Designing a minibinder against a Bacillales transposase zinc-finger protein

A lone phenylalanine sits among the aliphatic, polar and charged side chains of a site built mostly from strands. It belongs to the target, a Transposase IS204/IS1001/IS1096/IS1165 zinc-finger domain-containing protein from Bacillales.

Target sequence: MNLSGIEELFTFDENVKVIHTLMESEKLFAVLKICSTHAQCPKCKRLSSSRHSRYARSVDDLPVSGHSVHLTILLQKWYCVNPECKTKIFTERLNWLSASSRKTDRLEKLIRKIGYSNNCLTAEKVCREMHIPISHDAILYRIKKEEPVQSKECPSRRTRGKDLEKNSTCPSPSERR

Starting binder, 73 residues: MDLEEKILSLLENEEDKENFKLFMKVAEKIPGTGKFFMIAIAIIFEDDDESKKKAVKTYKKAAKEIIEEEENQ

Here is the predicted structure of the unmutated complex.
Amino acid sequence: MNLSGIEELFTFDENVKVIHTLMESEKLFAVLKICSTHAQCPKCKRLSSSRHSRYARSVDDLPVSGHSVHLTILLQKWYCVNPECKTKIFTERLNWLSASSRKTDRLEKLIRKIGYSNNCLTAEKVCREMHIPISHDAILYRIKKEEPVQSKECPSRRTRGKDLEKNSTCPSPSERR
Amino acid sequence: MDLEEKILSLLENEEDKENFKLFMKVAEKIPGTGKFFMIAIAIIFEDDDESKKKAVKTYKKAAKEIIEEEENQ
């Protein structure tokens, strides 16, 4: 069955082509191809049109009407054409997907908002109802990674004599405290 | 152009093409094929040669067993 309206959901930028969609019970799968003809080297910023190869990434995206969304993205690697640059082969950067993430930027943003608005067990239950596949530990990791480090001074002075070394860190502040 | 043809057009060597055709034949026969389908694409486009060889061997064996079981009904 043709799902052409659904393809518009995944037009993240002008270089993305949706080449397949498949809807199952509670899952929507999509295969996206990145069709850029040039890419900017992340180190020297010079444009390259010299393609090296393709590779695939599997990522989750925002849920759609009771379906979790699973993307397979076919990306391109490029040769850096600048002989003065130490980078020889690079992957193009996408404005909607971080280089190391298994979730789109918009899904990461939603997860963080849910996590900051709830305790982690409640946040996990909300994600489950929304068909966002993430555990409470993964939510907690994201919140702790971005939690502001405060205060006027790290409590290094009061913990120095009790910690093993002065490179020990204070306990992370949390709302429970 | 169907998805198999689209993926085959991106592959450069004949061994990858033959392996992908086998994976797609099995994927069409299994209910809930979306996960197996995405795994097949991830394997065929794996950058690390050693990891790719191991994964291809494993899934090729599994695919042949599924096809043989169906034919022996």
């Amino acid at each position: 069955m043709n799902l052409s309206g659904i393809e518009e959901l995944f037009t993240f930028d002008e270089n993305v082509k949706v080449i397949h969609t498949l809807m199952e019970s509670e899952k929507l799968f999509a295969v996206l191809k990145i069709c850029s003809t040039h890419a900017q080297c992340p180190k020297c910023k010079r444009l390259s049109s010299s393609r090296h190869s393709r590779y695939a990434r599997s990522v989750d995206d925002l849920p759609v009407s009771g379906h979790s969304v699973h993307l397979t993205i076919l990306l391109q690697k490029w040769y850096c054409v600048n002989p003065e640059c130490k980078t020889k082969i690079f992957t193009e950067r996408l404005n909607w997907l971080s280089a190391s993430s298994r979730k789109t930027d918009r899904l990461e943003k939603l997860i963080r908002k849910i996590g900051y608005s709830n305790n982690c067990l409640t946040a996990e239950k909300v994600c489950r109802e929304m068909h966002i596949p993430i555990s409470h530990d993964a939510i907690l990791y994201r919140i702790k990674k971005e939690e502001p480090v405060q205060s006027k001074e790290c409590p290094s002075r009061r913990t120095r004599g009790k910690d093993l070394e002065k490179n020990s860190t204070c306990p992370s502040p949390s709302e429970r405290r | 152009m169907d998805l198999e043809e689209k993926i085959l057009s991106l592959l450069e060597n004949e061994e990858d093409k033959e392996n992908f055709k086998l994976f797609m034949k099995v994927a069409e026969k299994i209910p809930g094929t979306g996960k197996f389908f995405m795994i097949a694409i991830a394997i065929i486009f794996e950058d690390d040669d050693e990891s790719k060889k191991k994964a291809v061997k494993t899934y090729k064996k599994a695919a042949k067993e599924i096809i043989e079981e169906e034919e022996n009904q």

All structures and binding outcomes here are computational estimates, and none has been measured.

At the start, the binder's first helix meets the target through L3, K6 and L10, and its third through F37, M38, I41 and F45. Its loop residues T33, G34 and D47 add polar contacts. Each round makes one or two swaps in the working design, the best binder so far, and is judged against it.

1. How does predicted binding shift, if at all, with D47->R? It shifts downward. The binder's loop aspartate forms a salt bridge with target K77, whereas the arginine variant cannot be placed on the target with confidence. Putting a positive charge beside that lysine probably turns attraction into repulsion, and D47 stays.

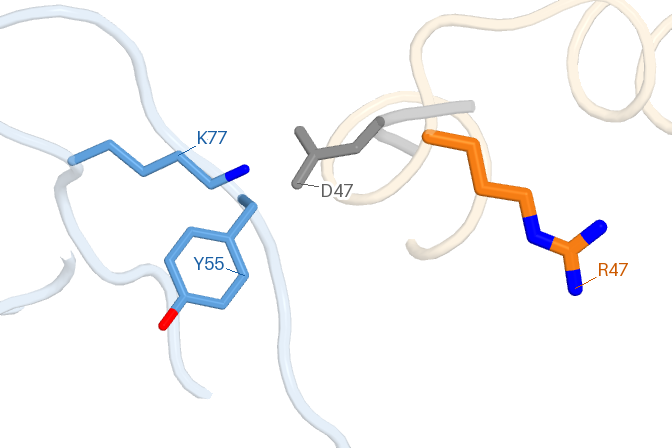
D47->R overlaid on the earlier pose near target Y55 and K77, with the old side chain gray, the new one orange and target residues blue. These views use one predicted model apiece and draw its polar contacts as dashes; the description keeps to bonds found in a majority of the models.

2. Does K6->M reduce modelled binding to the target? Yes, it does. From the first helix, K6 lies against target I19 and hydrogen-bonds to its backbone. Methionine offers a similarly long side chain but cannot donate that bond, which may be why the variant finds no reliable pose. K6 is retained.

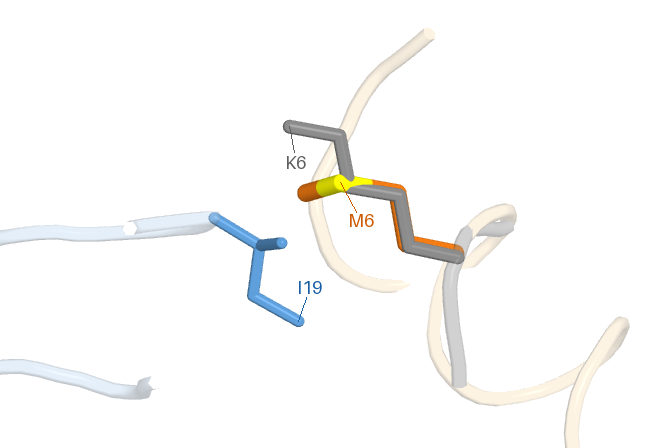
K6->M overlaid on the earlier pose beside target I19.

3. Would the I7->K variant bind less well than the working design? Yes, less well, by prediction. I7, in the first helix, only grazes target I19 and L74, yet with lysine the docking becomes uncertain. A charge is probably costly among these nonpolar neighbours, even where direct contact is light. The swap is dropped.

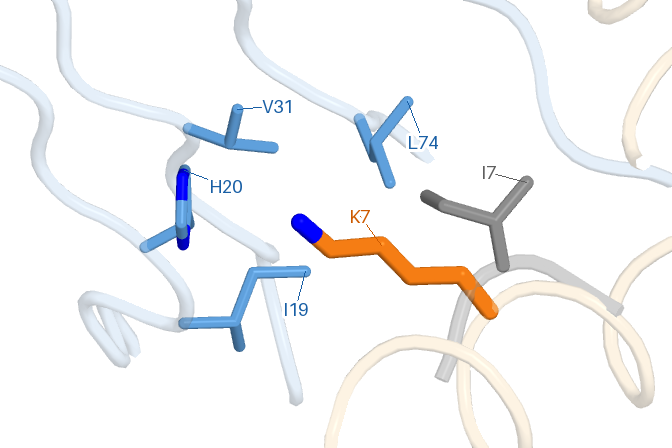
I7->K overlaid on the earlier pose, with target I19, H20, V31 and L74.

4. Would L3->V with L10->N be a gain or a loss for binding? A predicted loss. In the first helix, L3 rests on target I19 and H20, and L10 on target K33. The variant has no dependable placement. Valine's shorter reach or asparagine's polarity could each erode this packing, and both leucines stay.

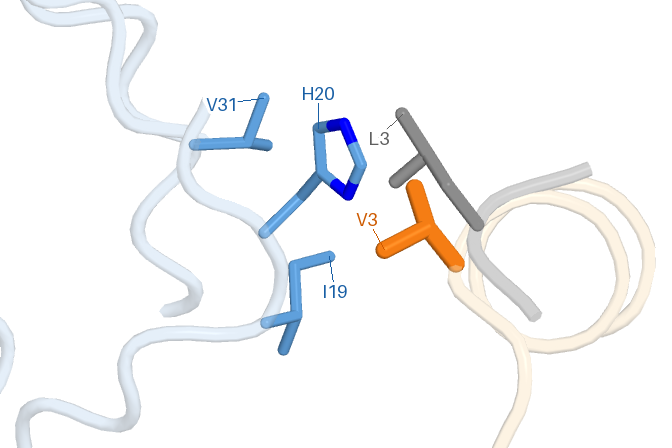
L3->V overlaid on the earlier pose, with target I19, H20 and V31.

5. Does F45->Y make a better binder, a worse one or an equivalent? A worse one, as computed. F45, in the third helix, nestles against target R54, Y55 and L74. Tyrosine adds only a hydroxyl, but the pose is no longer convincing, perhaps because that group lacks room or a hydrogen-bond partner. F45 remains.

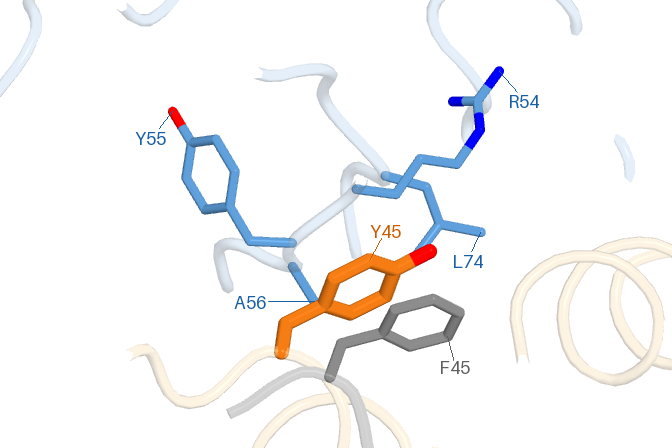
F45->Y overlaid on the earlier pose, with target R54, Y55, A56 and L74.

6. What does K35->P do to target engagement? It is predicted to make it far stronger. The loop lysine hardly reaches target F29, while proline sits against the aromatic ring. Binder F37 gains contact with target L22, and binder F45 gains packing and a backbone-to-backbone hydrogen bond with target A56, although binder T33 loses its backbone bond to target E24. Proline plausibly supplies a compact nonpolar surface and stiffens the loop, helping to seat the third helix. This becomes the working design.

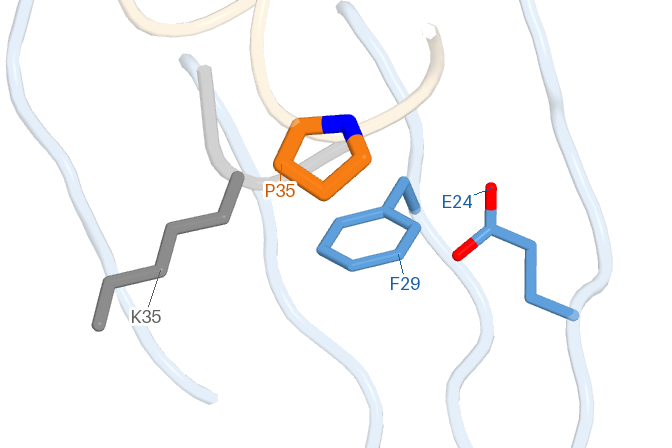
K35->P with target E24 and F29.

7. Which way, if either, does binding move with F37->K and M38->Q? Sharply downward, in the prediction. From the third helix, F37 covers target H20, L22 and V31, while M38 lies on target F29 and T72. No trustworthy pose survives the swaps. Polar side chains probably suit this largely nonpolar patch poorly, though neither swap can be blamed alone. Both are discarded.

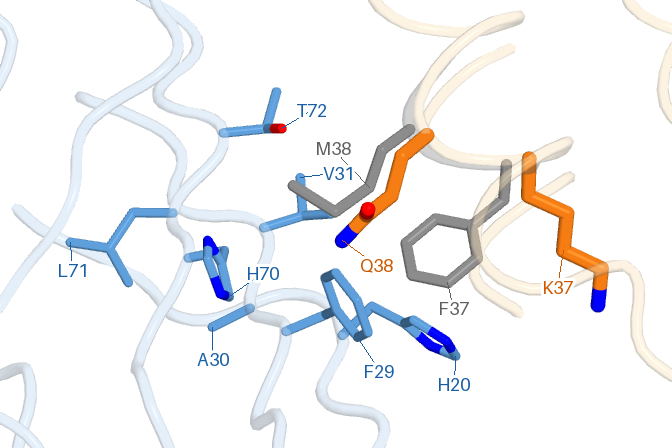
F37->K and M38->Q overlaid on the earlier pose, with target residues including H20, F29, V31 and T72.

8. Do V26->A and K57->E reduce predicted binding? Yes, greatly. Binder positions 26 and 57, in the second and fourth helices, make no lasting target contact before or after, yet binder F45 loses its backbone bond to target A56. Altered packing or charge within the binder might be responsible, but the contacts do not show how. Neither swap is kept.

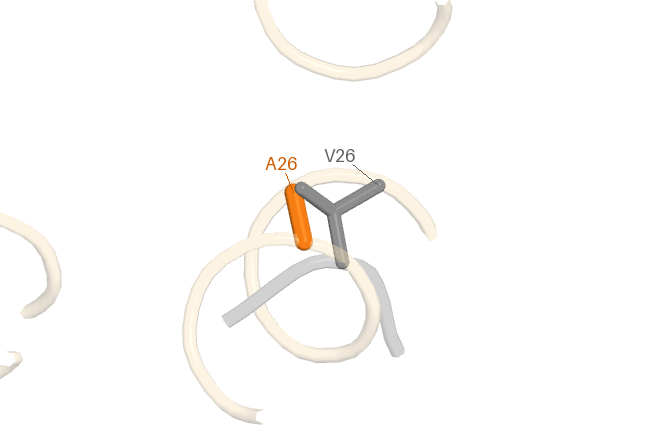
V26->A, with no target residue close enough to draw.

9. Would a variant with L11->I and G34->I bind less well than the working design? No, it is expected to bind better. Loop position 11 has no steady target contact with either side chain. In another loop, G34 brushes target L22 and E24, whereas I34 brushes target F29, and neighbouring binder T33 gains a backbone hydrogen bond to target K27. That suggests a reseated loop, though the credit cannot be assigned to one swap. Both enter the working design.

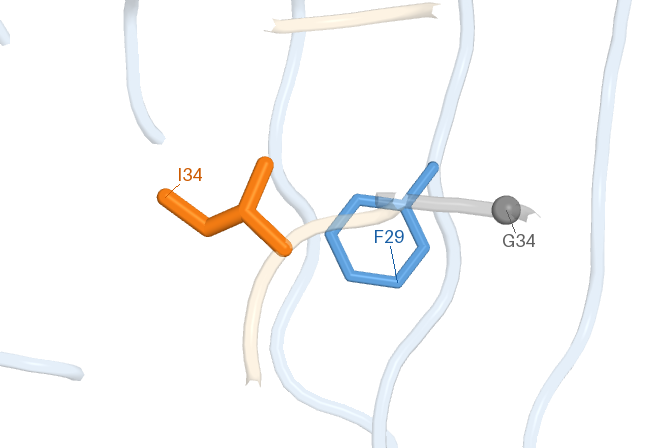
G34->I near target F29, with the old binder overlaid on the new pose.

10. Would L3->F with A42->V be a gain or a loss? A large loss in modelled binding. L3 leans on target H20, and A42, in the third helix, just reaches target A56. With both enlarged, the binder's placement becomes doubtful. Crowding is possible, but this round cannot locate it, and the pair is set aside.

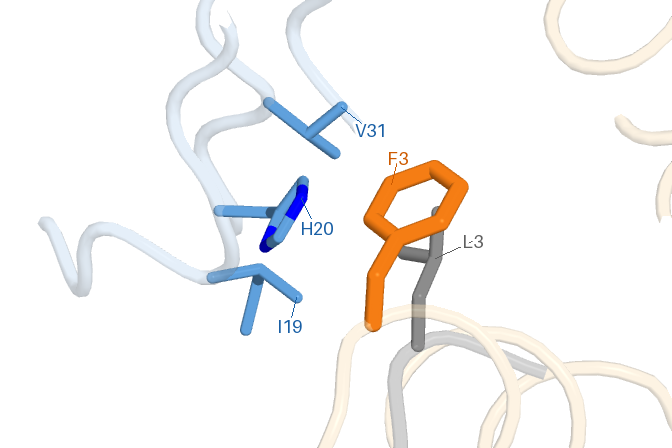
L3->F with target I19, H20 and V31.

11. Is the P35->K variant a better binder, a worse one or an equivalent? A far worse one, by prediction. Proline presses against target L22 and F29, while the restored lysine only skims target E24. Binder I34 picks up target L22, but the binder loses T33's bond to target K27, F37's packing on target H20 and M38's on target T72. Proline again appears to organize contacts beyond its own, and it stays.

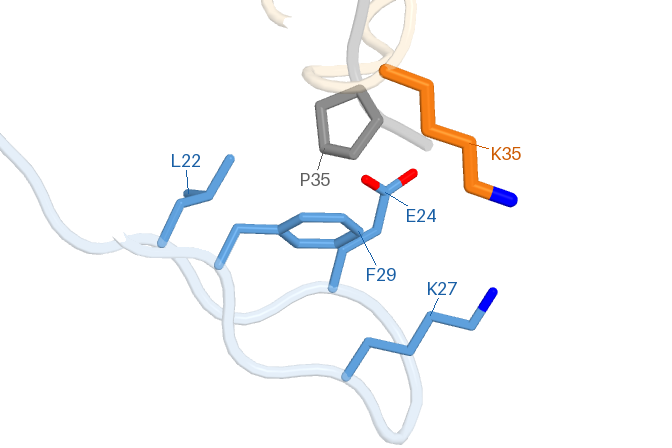
P35->K with target L22, E24, K27 and F29.

12. What follows for target engagement from L3->F and T33->F? Weaker engagement is predicted. F3 spreads from target H20 onto I19 and V31. F33 keeps the backbone bond to target K27 and adds packing on K27 and H70, while binder I41 gains target T72. However, binder K6 loses its hydrogen bond to the backbone of target I19. The added packing may not repay that loss, and neither swap is carried forward.

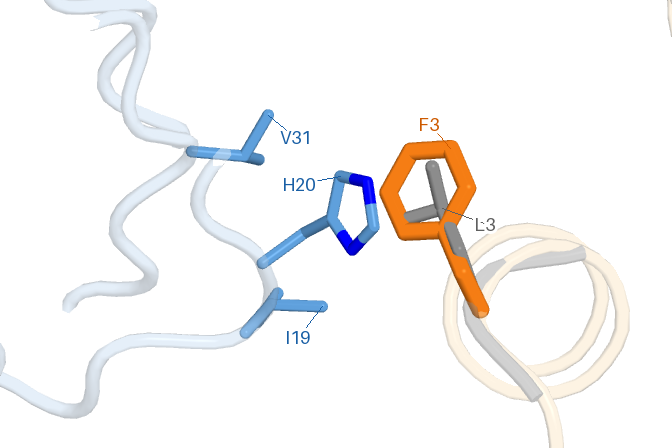
L3->F beside target I19, H20 and V31.

13. How does binding shift, if at all, with I7->M and A42->V? Computed binding falls steeply. I7 lightly touches target I19, V31 and L74, as A42 does target A56, and the variant has no credible pose. Together with round 3, this suggests that position 7 prefers isoleucine's branched, nonpolar shape, although methionine is not tested alone. The working design stands.

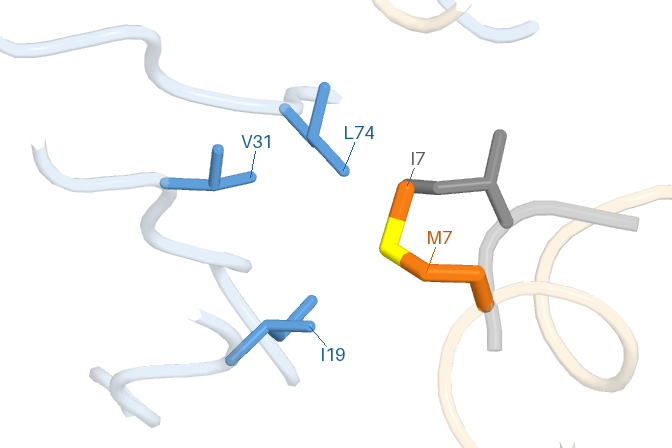
I7->M with target I19, V31 and L74.

14. Does E46->S reduce binding to the target? No, predicted binding holds at about the same level. Although this loop position lies between binder F45 and D47, neither glutamate nor serine keeps any steady contact with the target, so its charge seems to matter little. E46 is left in place.

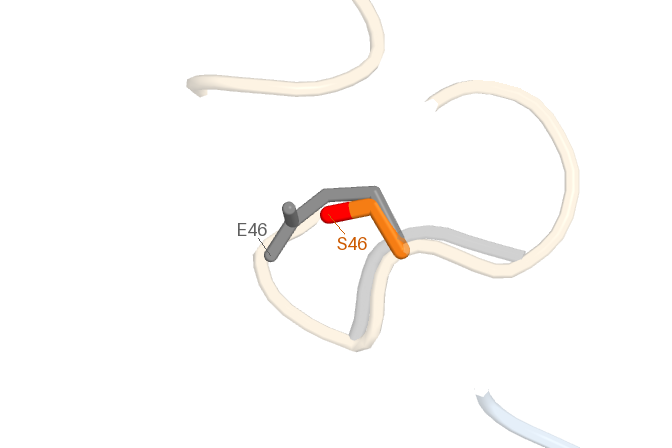
E46->S, with no target residue close enough to draw.

15. Would the I41->L variant bind less well than the working design? Yes, less well, as modelled. I41, in the third helix, sits on target V31, and leucine keeps that contact while adding target T72. The contacts do not explain the decline, though the different branching may fit less comfortably. I41 stays.

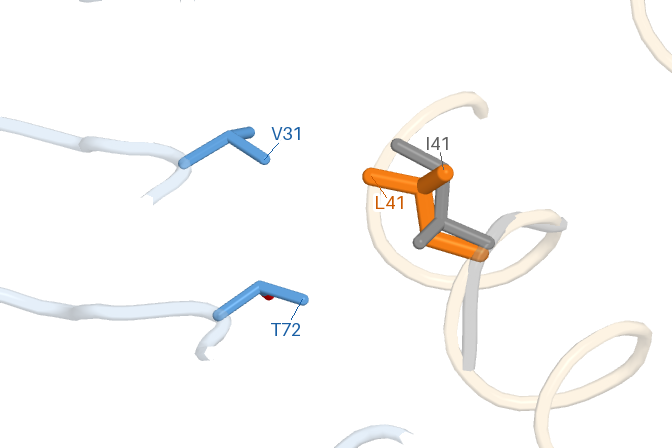
I41->L near target V31 and T72, with the old binder overlaid on the new pose.

16. Would L3->T with L10->R be a gain or a loss for binding? A heavy predicted loss. L3 lies against target H20 and L10 against target K33 and R54, and the variant cannot be docked reliably. Leucine can use the hydrocarbon stems of those basic residues, whereas arginine probably meets repulsion. The smaller, polar threonine may also give up packing. Both swaps are dropped.

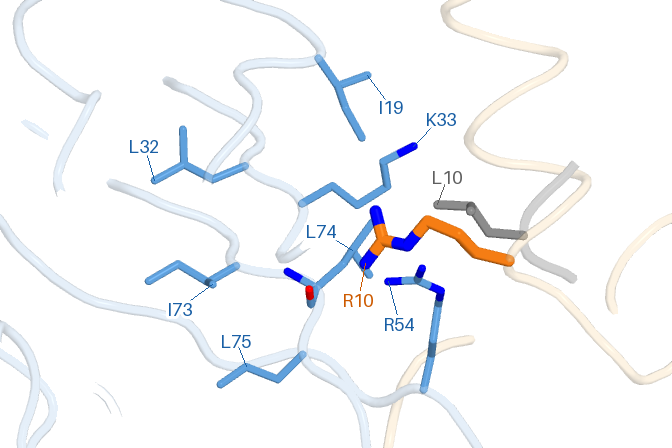
L10->R overlaid on the earlier pose, with target residues including I19, K33, R54 and L74.

17. What is the consequence of P35->D for target engagement? Much weaker engagement is expected. With aspartate replacing the proline that rests on target L22 and F29, no secure pose emerges. The swap frees the loop backbone and brings a charge to a nonpolar patch near target E24. Since lysine also fares poorly, the loss of proline probably matters more than the sign of the charge. P35 is kept.

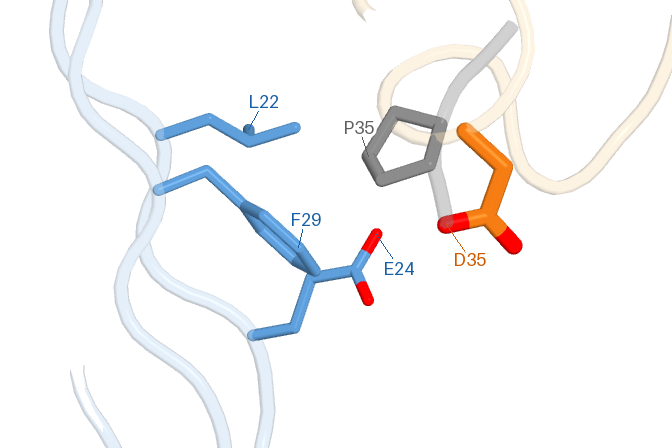
P35->D overlaid on the earlier pose, with target L22, E24 and F29.

18. Which way, if either, does binding move with A42->V and S51->K? Upward, in the prediction. Alanine grazes only target A56, while valine lightly touches target A56, S58 and T72, and binder I41 gains packing on target T72. Binder position 51, in the fourth helix, has no steady target contact either way. Valine may fill a small gap, but lysine could help indirectly. The declines in rounds 10 and 13 may therefore owe more to valine's partner swaps than to valine itself. Both swaps are kept.

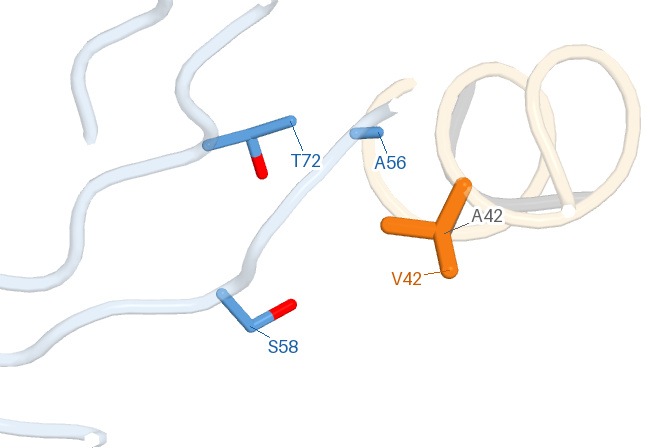
A42->V with target A56, S58 and T72.

The best design overall carries L11->I, G34->I, K35->P, A42->V and S51->K. It is predicted to bind far better than the start, and its interface is modelled with confidence.

Final sequence: MDLEEKILSLIENEEDKENFKLFMKVAEKIPGTIPFFMIAIVIIFEDDDEKKKKAVKTYKKAAKEIIEEEENQ

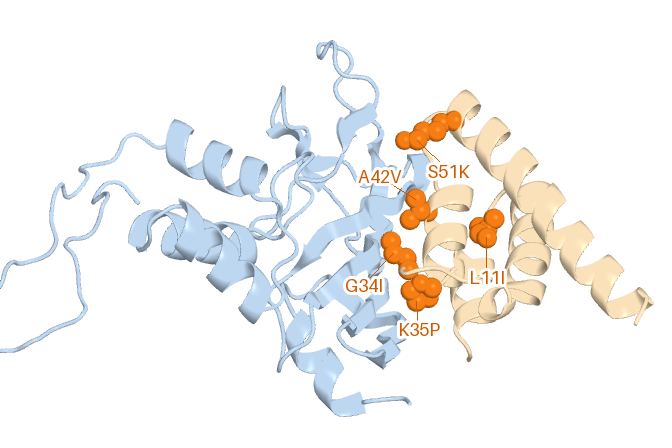
The whole final complex, with the target pale blue, the binder pale orange and side chains that differ from the start as orange spheres.

What does this target want from a binder? The predictions favor a nonpolar face laid across its strands, with polar links at the edges. The clearest preference is for proline at binder position 35, against target L22 and F29. Along the third helix, they favor F37 on target H20 and L22, M38 on target F29 and T72, and I41 on target V31, T72 and L74. Binder F45 completes that face against target R54, Y55, A56 and L74, with a backbone bond to A56. In the first helix, the favored side chains are aliphatic: leucine at 3 and 10, and isoleucine at 7.

At the edges, the predictions favor a hydrogen-bond donor at binder position 6 for the backbone of target I19, and an acid at 47 for target K77. The final model also bonds the backbone of binder T33 to target K27 and pairs binder E12 with target R51 in a salt bridge. The swaps at binder positions 11, 34, 42 and 51 are supported only as pairs.

The predictions disfavor charged or polar side chains on the nonpolar face, and positive charges facing the target's basic residues. They also argue against assuming that a swap is safe because it is conservative, adds contacts or lies away from the interface, since F45->Y, I41->L and the pairing of V26->A with K57->E all lower modelled binding.